# Reshaping an antibody Fv against the exodeoxyribonuclease 7 small subunit

The target is the small subunit of bacterial exodeoxyribonuclease 7.

Target sequence: MTKFNFEKAMERLEQIIDNLESGNLSLDESIKVFEEGVELSKKCYEKLSKAELKVKQLIKTDSGEFELGLFSEENQ

Starting antibody Fv, HC and LC, with residues numbered sequentially along each chain: VH: EVQLVESGGGLVQPGGSLRLSCAASGFEVEDYAMHWVRQAPGKGLEWVASIWLEFGFEYYADSVKGRFTISADTSKNTAYLQMNSLRAEDTAVYYCARLNLGKKKKIVYAMDYWGQGTLVTVSS VL: DIQMTQSPSSLSASVGDRVTITCRASQSDSSFVAWYQQKPGKAPKLLIYSATTLQSGVPSRFSGSRSGTDFTLTISSLQPEDFATYYCQQQSLRKHTFGQGTKVEIK

Computed backbone of the complex, before any changes:
């Protein structure tokens, strides 16, 4: 079962940024590392957007009733 | 020690299905990208699929897209390859491999450990 | 799509020879290249990654280099255990392309 781990994704993004900023990558290598960073950032954005919508749906559920649930993509 | 053990290969008719398993030990599958690579008899290596479990990425070679599905189960520390609509040209030894992602200061994309392979034969 | 054209397809060499295998990437998408050794009936073994970095535990007689889209594996002094098939591979997030292999045989 595939799941998304924000903490590990952010750690990887930090690693990617550190490597891009290091100056140790060739242009071709930098492009490949940047592509991973873009794909990972898009995934993070997708998951955050789904979590925000879920929170808004929970806040609006049944007049005056609050239900706090998990913000997880595998539940949607 | 790092080990990968493939299983589930066998003889299957065209159009059939088969599920391969890759049991990992010495590391957690969720910390790496896992790959399937195949080798037809007497031929070279062909990448089949990869899964980046905790990043939610799955990628497939064009030759298997729509027919094969890669997955993993962290509770069993095992990766899987579900193969449907099998064809004669899918006959190969199937290897699983772990992709080394590198460390904090260095990014790497290298398959550093491989299993011994499992044979899939698709024949009438 | 990236193509990795490996040459030669086979070669014969003697123990002690310097052996050079070349892999050419089809285009600019050529940043991460690995080299693997495979002996008959065995899984591939990683030798070189990131074009030039030697994998831990691999003898120093193996080296990798690059010039533009050309990647080279060199064995400086061939040993009996080096007779095998060698594959280059280009890796990216989405695609992983192997060369067709080079068989190194004892002459």
């Amino acid at each position: 079962m595939t799941k998304f781990n924000f903490e590990k994704a952010m750690e990887r993004l930090e690693q990617i940024i550190d490597n891009l900023e290091s100056g140790n990558l060739s242009l071709d290598e930098s492009i490949k590392v940047f592509e991973e960073g873009v794909e990972l950032s898009k995934k993070c954005y997708e998951k955050l957007s789904k979590a925000e919508l879920k929170v808004k749906q929970l806040i609006k559920t049944d007049s005056g009733e609050f239900e706090l649930g998990l913000f997880s993509e595998e539940n949607q | 020690e790092v080990q990968l053990v493939e299983s589930g290969g066998g003889l299957v008719q065209p159009g059939g299905s088969l599920r391969l398993s890759c049991a990992a030990s010495g590391f957690e599958v969720e910390d790496y990208a896992m790959h399937w690579v195949r080798q037809a008899p007497g031929k070279g290596l062909e990448w089949v699929a990869s899964i980046w479990l905790e990043f939610g990425f799955e990628y497939y070679a064009d030759s298997v897209k729509g027919r094969f599905t890669i997955s993993a189960d962290t509770s069993k520390n095992t990766a899987y390859l579900q193969m449907n609509s099998l064809r004669a040209e899918d006959t190969a030894v199937y290897y699983c491999a772990r992709l080394n992602l590198g460390k904090k200061k260095k990014i790497v994309y290298a398959m550093d450990y491989w299993g011994q392979g499992t044979l899939v034969t698709v024949s009438s | 799509d990236i193509q990795m054209t490996q040459s030669p397809s086979s070669l014969s060499a003697s123990v002690g020879d310097r052996v050079t295998i070349t892999c050419r990437a089809s285009q600019s998408d050529s940043s991460f290249v690995a080299w693997y050794q495979q002996k008959p009936g065995k899984a591939p073994k990683l030798l070189i990654y990131s074009a030039t970095t030697l994998q831990s535990g691999v003898p120093s007689r193996f080296s990798g280099s690059r010039s533009g889209t050309d990647f080279t594996l060199t064995i400086s002094s061939l040993q009996p255990e080096d007779f095998a098939t060698y594959y280059c591979q280009q890796q990216s997030l989405r695609k992983h392309t192997f060369g067709q292999g080079t068989k190194v045989e004892i002459k």

Every structure and every binding effect described here was computed, not measured, and could be mistaken.

## CDR-H2 and CDR-L3

The first mutant paired HC Gly56Glu, in CDR-H2, with LC Leu93Phe, in CDR-L3. It ranked higher than the parent, here the starting antibody. Gly56 had offered only a backbone hydrogen bond to target Lys43. Glu56 kept that bond, and its side chain added a salt bridge with target Lys47, a hydrogen bond to the backbone of target Phe4 and packing against Phe4. On the LC, Leu93 had lain against target Glu36 and Glu39, and Phe93 covered Glu35 as well. LC Ser92 lost its contact with target Lys32. An acid facing lysines probably helped, but the two mutations were not tested apart. Both were carried into the new parent.

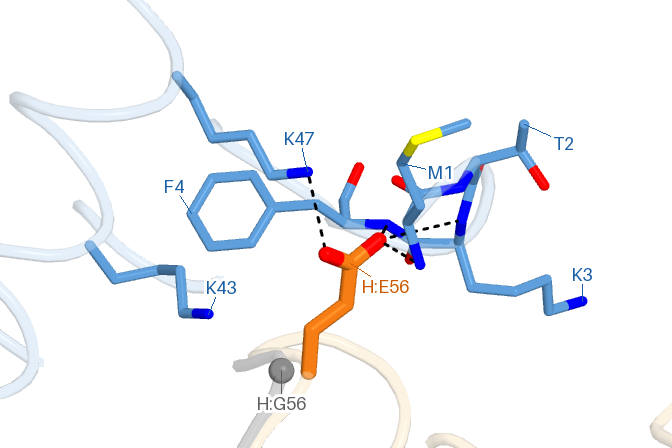
Close-up of HC Gly56Glu near target Phe4, Lys43 and Lys47, with the old side chain in gray, the new one in orange and the target's residues in blue. The close-ups each come from a single predicted structure, whose polar contacts are dashed; the text follows the consensus of the predictions, so the two can differ.

Next came HC Glu54Ser, also in CDR-H2. Predicted affinity rose again. Glu54 had formed a salt bridge with target Lys8 and a side-chain hydrogen bond to target Asn5. Ser54 gave up both, keeping the backbone-to-backbone hydrogen bond with Asn5 and resting against Lys8. Elsewhere, HC Leu101 gained a backbone hydrogen bond to target Gln15, and LC Ser30 settled against target Asp28. These small gains do not clearly outweigh a lost salt bridge, so the contacts leave the improvement largely unexplained. Ser54 joined the parent.

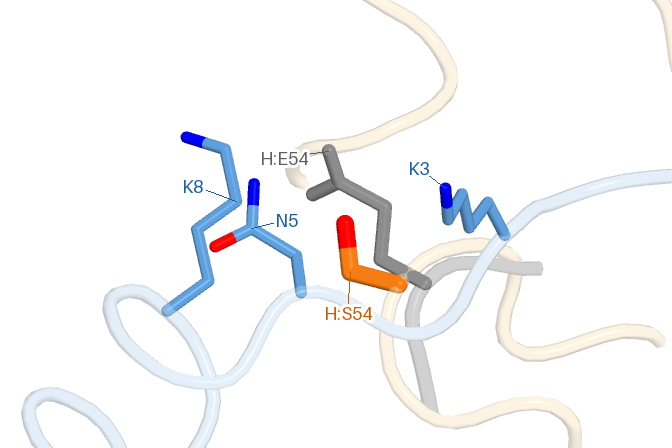
Close-up of HC Glu54Ser beside target Asn5 and Lys8.

HC Leu53Ala trimmed a neighboring side chain, and computed binding stayed about level. Leu53 had packed against target Thr2 and made a backbone hydrogen bond to it. Ala53 kept only the packing. Backbone hydrogen bonds from HC Glu56 to target Lys43, from HC Leu101 to Gln15 and from HC Lys105 to target Asn19 also disappeared, while LC Ser31 gained contacts with target Asp28 and Glu29. The extra bulk of leucine may simply count for little at this edge. The parent kept Leu53.

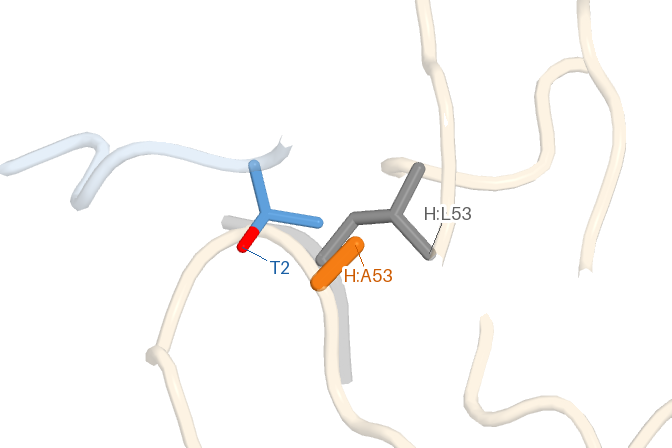
Close-up of HC Leu53Ala beside target Thr2.

LC Ser92Asp put an acid in CDR-L3, and the mutant was predicted to bind about as well as the parent. Ser92 had no lasting contact with the target, whereas Asp92 formed a salt bridge with target Lys32. It also sat close to target Glu35, which carries the same negative charge, and that repulsion may have offset the attraction. Around it, LC Ser31 gained contacts with target Asp28, LC Ser30 lost its own, and the HC Leu101 bond to Gln15 was gone. Ser92 stayed in the parent.

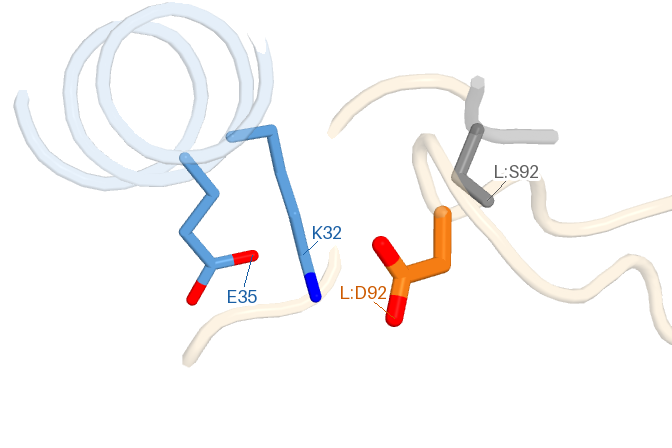
Close-up of LC Ser92Asp between target Lys32 and Glu35.

## CDR-L1 and the two CDR3 loops

The next mutant joined HC Phe57Ser, in CDR-H2, to LC Phe32Trp, in CDR-L1. It was predicted to destabilize the complex. Phe57 had packed against target Glu39, Leu40 and Lys43, while Ser57 only grazed Lys43. Trp32 still covered target Glu29, Lys32 and Val33, as Phe32 had, and its side chain added a hydrogen bond to the backbone of Glu29. LC Ser30 moved off target Asp28. Losing a large aromatic surface at HC 57 may have contributed, but this pair cannot say how the cost was shared. Neither mutation was kept.

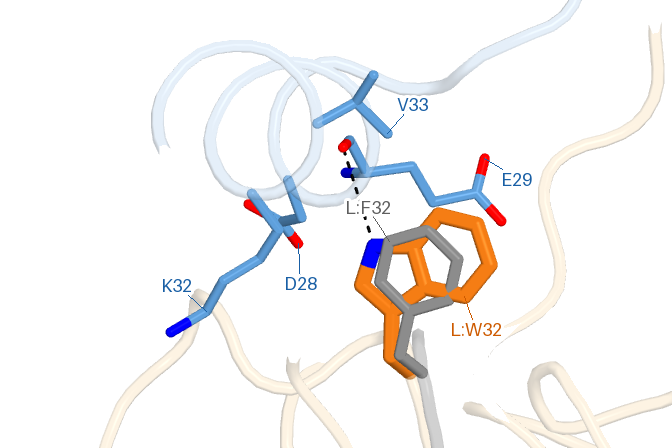
Close-up of LC Phe32Trp near target Glu29, Lys32 and Val33.

HC Lys105Tyr, in CDR-H3, left predicted affinity essentially unchanged. Lys105 had contributed a backbone hydrogen bond to target Asn19. Tyr105 lost it and leaned against target Asp18 instead, while the backbones of neighboring HC Lys104 and Lys106 each picked up a bond to Asn19. That substitution by the neighbors may be why the exchange was neutral. The parent kept Lys105.

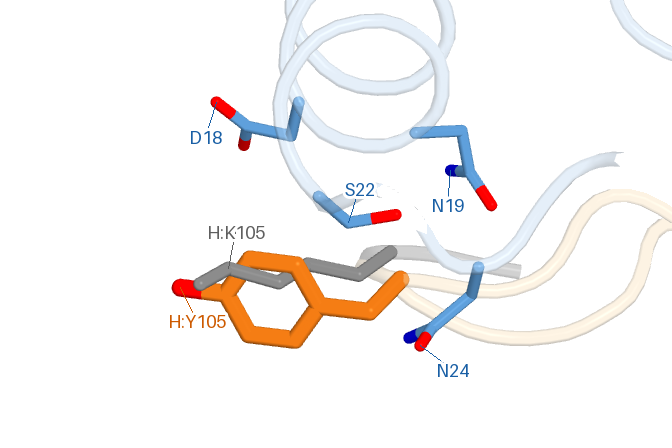
Close-up of HC Lys105Tyr near target Asp18 and Asn19.

HC Leu101Tyr and HC Tyr109Val, both in CDR-H3, were then combined, and computed binding went down sharply. Leu101 had made backbone hydrogen bonds to target Arg12 and Gln15 and packed against Arg12, whereas Tyr101 only skimmed the two. Tyr109 had held target Glu36 through a side-chain hydrogen bond, while Val109 found no stable partner. HC Lys105 and Ile107 also lost their backbone bonds to target Asn19, though Ile107 gained one to Arg12, and LC Ser30 again left target Asp28. Valine's side chain cannot form a hydrogen bond, which probably hurt, but the damage cannot be assigned to either mutation alone. Both were dropped.

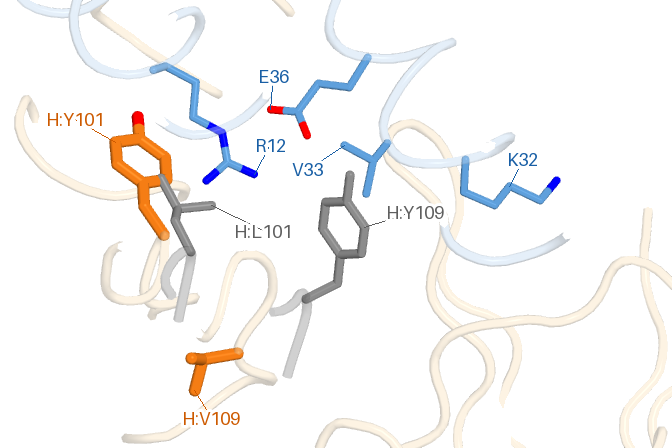
Close-up of HC Leu101Tyr and HC Tyr109Val near target Arg12 and Glu36.

LC Phe93Tyr swapped one aromatic ring for another in CDR-L3, and the mutant ranked level with the parent. Both side chains lay against target Glu35, Glu36 and Glu39. The mutant lost a salt bridge between LC Arg94 and Glu39, the HC Leu101 bond to Gln15 and the LC Ser30 contact with Asp28. The ring itself seems to do most of the work here, with the added hydroxyl bringing no visible benefit. Phe93 remained.

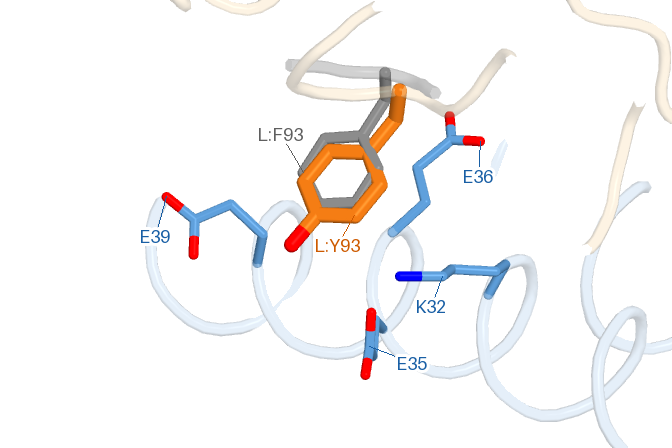
Close-up of LC Phe93Tyr near target Glu35, Glu36 and Glu39.

HC Leu101Asn was next paired with LC Ser92Asp, and the mutant was expected to enhance affinity. Asn101 kept the backbone hydrogen bond to target Gln15 but lost the one to target Arg12, along with the packing there. Asp92 formed its salt bridge with target Lys32. In CDR-L1, LC Ser31 took up packing against target Asp28 as LC Ser30 let go. Since Ser92Asp alone had made no difference in this same parent, the gain probably depended on Asn101, by itself or together with Asp92. The contacts do not show why asparagine should do better than leucine. Both mutations entered the parent.

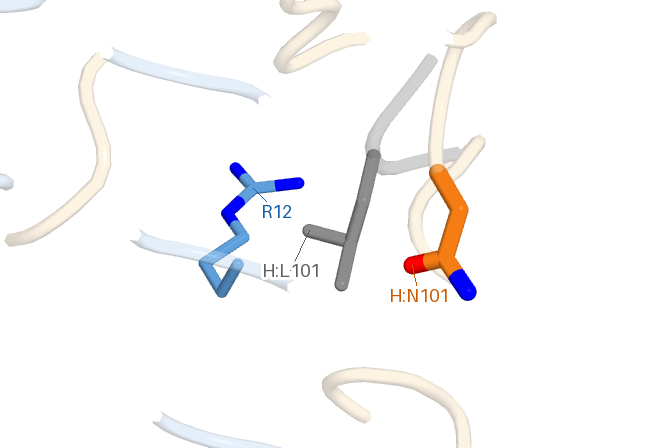
Close-up of HC Leu101Asn beside target Arg12.

## The two CDR1 loops

HC Asp31Tyr, in CDR-H1, was tested with LC Ser28Arg, in CDR-L1. The pair produced no clear change in predicted affinity. Asp31 had formed a salt bridge with target Lys8, and Tyr31 packed against that lysine instead. At LC 28, serine and arginine alike only brushed target Asp28. New contacts included an HC Glu30 hydrogen bond to target Asn5 and an HC Lys104 salt bridge with target Asp18, while LC Ser31 lost its packing against Asp28. Packing on Lys8, with these gains, may have made up for the missing salt bridge. The parent was unchanged.

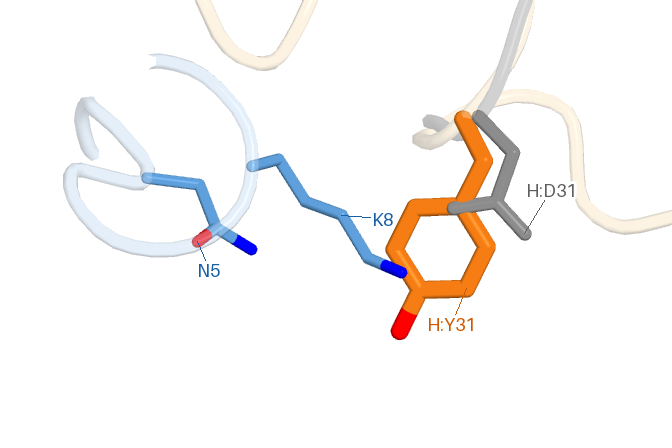
Close-up of HC Asp31Tyr near target Asn5 and Lys8.

LC Ser31Asp and LC Phe32Trp changed adjacent CDR-L1 residues, and the mutant ranked lower. Ser31 had packed against target Asp28 and Glu29, with a side-chain hydrogen bond to the backbone of Glu29. Asp31 touched only Glu29, a residue of like charge, and repulsion there may have hurt. Trp32 covered the same target residues as Phe32. LC Ser30 gained packing against Glu29, and LC Gln91 a backbone hydrogen bond to target Lys32. The pair leaves each mutation's share open, and the parent kept Ser31 and Phe32.

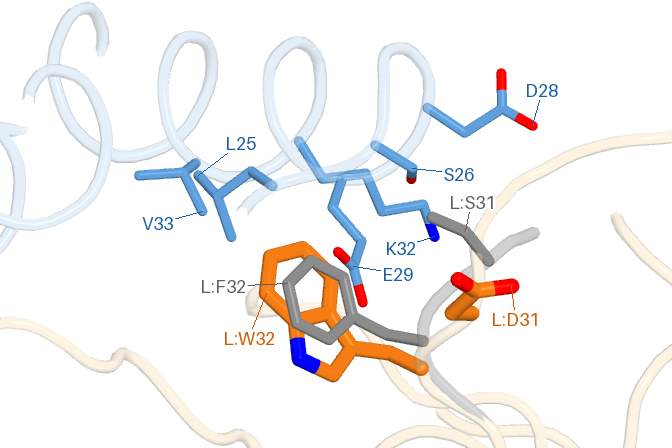
Close-up of LC Ser31Asp and LC Phe32Trp near target Asp28, Glu29, Lys32 and Val33.

LC Phe32Trp was also tried alone, and predicted affinity fell. Trp32 again lay against target Glu29, Lys32 and Val33, so its direct contacts looked unchanged. The losses were elsewhere: HC Trp52 left target Arg12, HC Asn101 lost its backbone bond to Gln15, and LC Ser31 no longer packed against Glu29. The larger tryptophan may fit less comfortably than phenylalanine. This mutant showed that the swap was unfavorable without any partner, and Phe32 stayed.

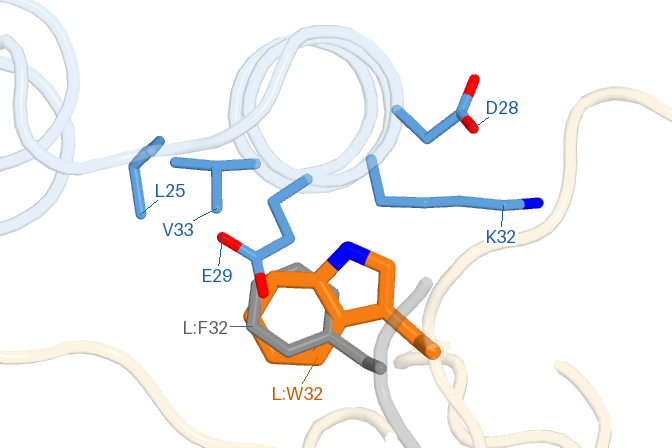
Close-up of LC Phe32Trp alone near target Glu29, Lys32 and Val33.

## CDR-H3, CDR-L3 and CDR-H1

HC Tyr109Arg, in CDR-H3, was expected to reduce affinity. Tyr109 had made a side-chain hydrogen bond to target Glu36. Arg109 formed a salt bridge with Glu36 and a side-chain hydrogen bond to the backbone of target Lys32. LC Ser31 exchanged its packing on target Asp28 for a hydrogen bond to Glu29. By contacts alone the arginine looks at least as well connected, so they do not explain the drop. Tyr109 was retained.

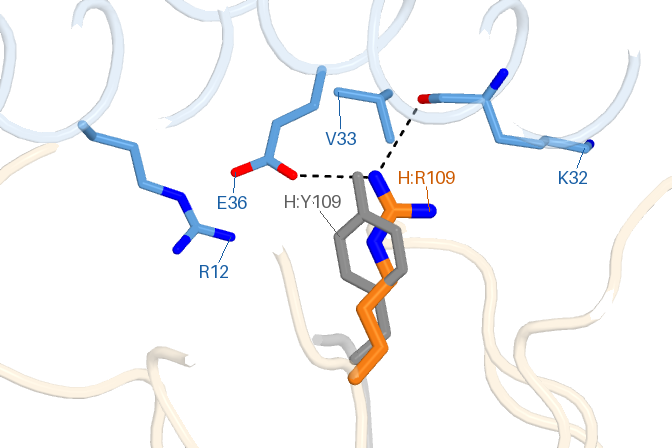
Close-up of HC Tyr109Arg near target Lys32 and Glu36.

LC Lys95Thr, in CDR-L3, made no appreciable difference to computed binding. Neither side chain had a stable contact with the target, which fits a neutral result. The salt bridge between neighboring LC Arg94 and target Glu35 did vanish, without a visible penalty. Lys95 stayed.

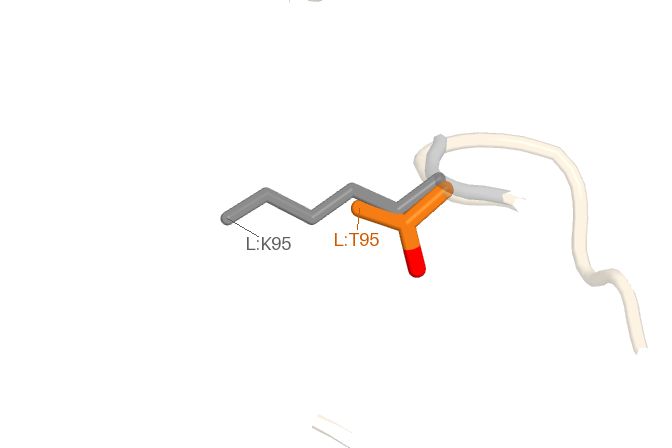
Close-up of LC Lys95Thr, with no target residue close enough to be drawn.

HC Glu30Asp, in CDR-H1, held predicted affinity steady. Glu30 had merely skirted target Lys8, while the shorter Asp30 formed a salt bridge with it. HC Asp31 already paired with that lysine in the parent, so a second acid may have been redundant. Glu30 was kept.

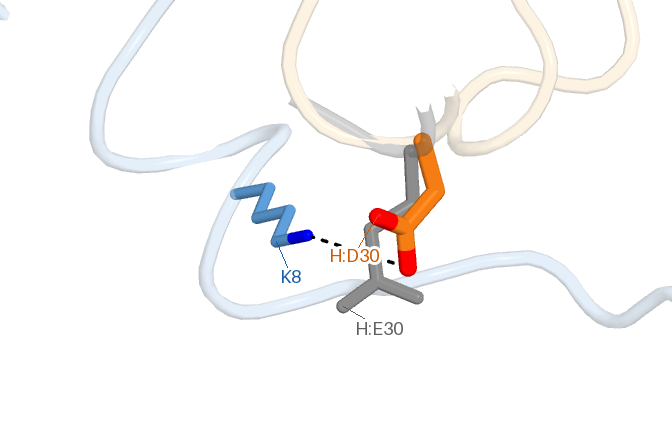
Close-up of HC Glu30Asp beside target Lys8.

HC Asp31Tyr was then combined with HC Tyr109Arg, and the mutant was predicted to weaken the complex. Tyr31 replaced the salt bridge to target Lys8 with packing, and Arg109 made the same contacts with Glu36 and Lys32 as before. LC Asp92 lost its salt bridge with Lys32, LC Arg94 lost its own with Glu35, and LC Ser31 again traded packing on Asp28 for a hydrogen bond to Glu29. Tyr109Arg had lowered the ranking alone, so it probably accounts for at least part of this result. The parent stood.

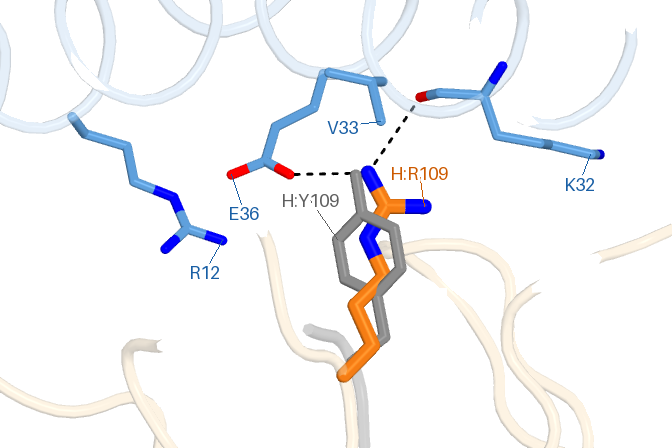
Close-up of HC Tyr109Arg, from the mutant that also carried HC Asp31Tyr, near target Lys32 and Glu36.

The best design overall was therefore the parent carrying HC Glu54Ser, Gly56Glu and Leu101Asn with LC Ser92Asp and Leu93Phe. It ranked far higher than the starting antibody, and its interface was modelled with confidence.

Final design: VH: EVQLVESGGGLVQPGGSLRLSCAASGFEVEDYAMHWVRQAPGKGLEWVASIWLSFEFEYYADSVKGRFTISADTSKNTAYLQMNSLRAEDTAVYYCARLNNGKKKKIVYAMDYWGQGTLVTVSS VL: DIQMTQSPSSLSASVGDRVTITCRASQSDSSFVAWYQQKPGKAPKLLIYSATTLQSGVPSRFSGSRSGTDFTLTISSLQPEDFATYYCQQQDFRKHTFGQGTKVEIK

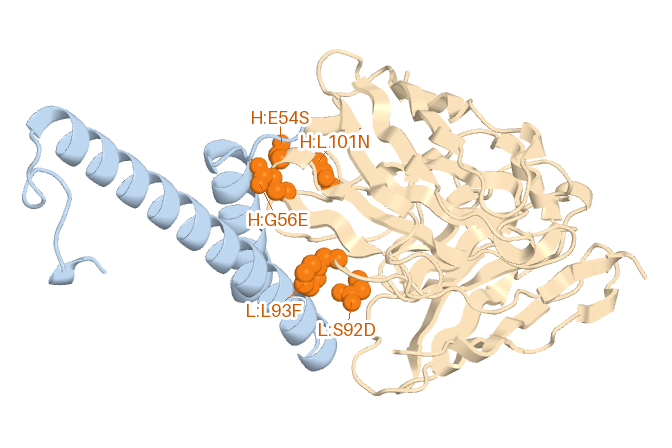
The whole final complex, with the target in pale blue, the binder in pale orange and the side chains that differ from the start as orange spheres.

## What this target wants from a binder

The predictions favor a binder that matches charge along the target's helices while keeping aromatic surface between the charged contacts. In CDR-H2, they favor serine over glutamate at HC 54, and they support glutamate at HC 56, near Lys43 and Lys47, though that change was tested only alongside LC Leu93Phe. An aromatic at HC 57 looks worth keeping, but its one replacement came with a second mutation. HC 53 tolerates trimming.

In CDR-H3, tyrosine at HC 109 is the safest choice: arginine did worse alone, and valine was part of the poorest mutant. Asparagine at HC 101 is favored, at least with aspartate at LC 92, while tyrosine at HC 101 remains suspect. HC Ile107, never mutated, sits among Arg12, Gln15, Ile16, Asn19 and Val33 in the final model and makes more contacts than most.

On the LC, phenylalanine is preferred to tryptophan at position 32, and an aromatic ring suits position 93, where phenylalanine and tyrosine were equivalent. Aspartate at LC 92 can reach Lys32 but brought no gain alone. An acid at LC 31, facing Asp28 and Glu29, is best avoided, though it was tested only beside the unfavorable tryptophan.

Finally, a new salt bridge is not a reliable sign of improvement. HC Glu30Asp and LC Ser92Asp each gained one without a predicted benefit, HC Tyr109Arg gained one and ranked lower, and HC Glu54Ser lost one and ranked higher.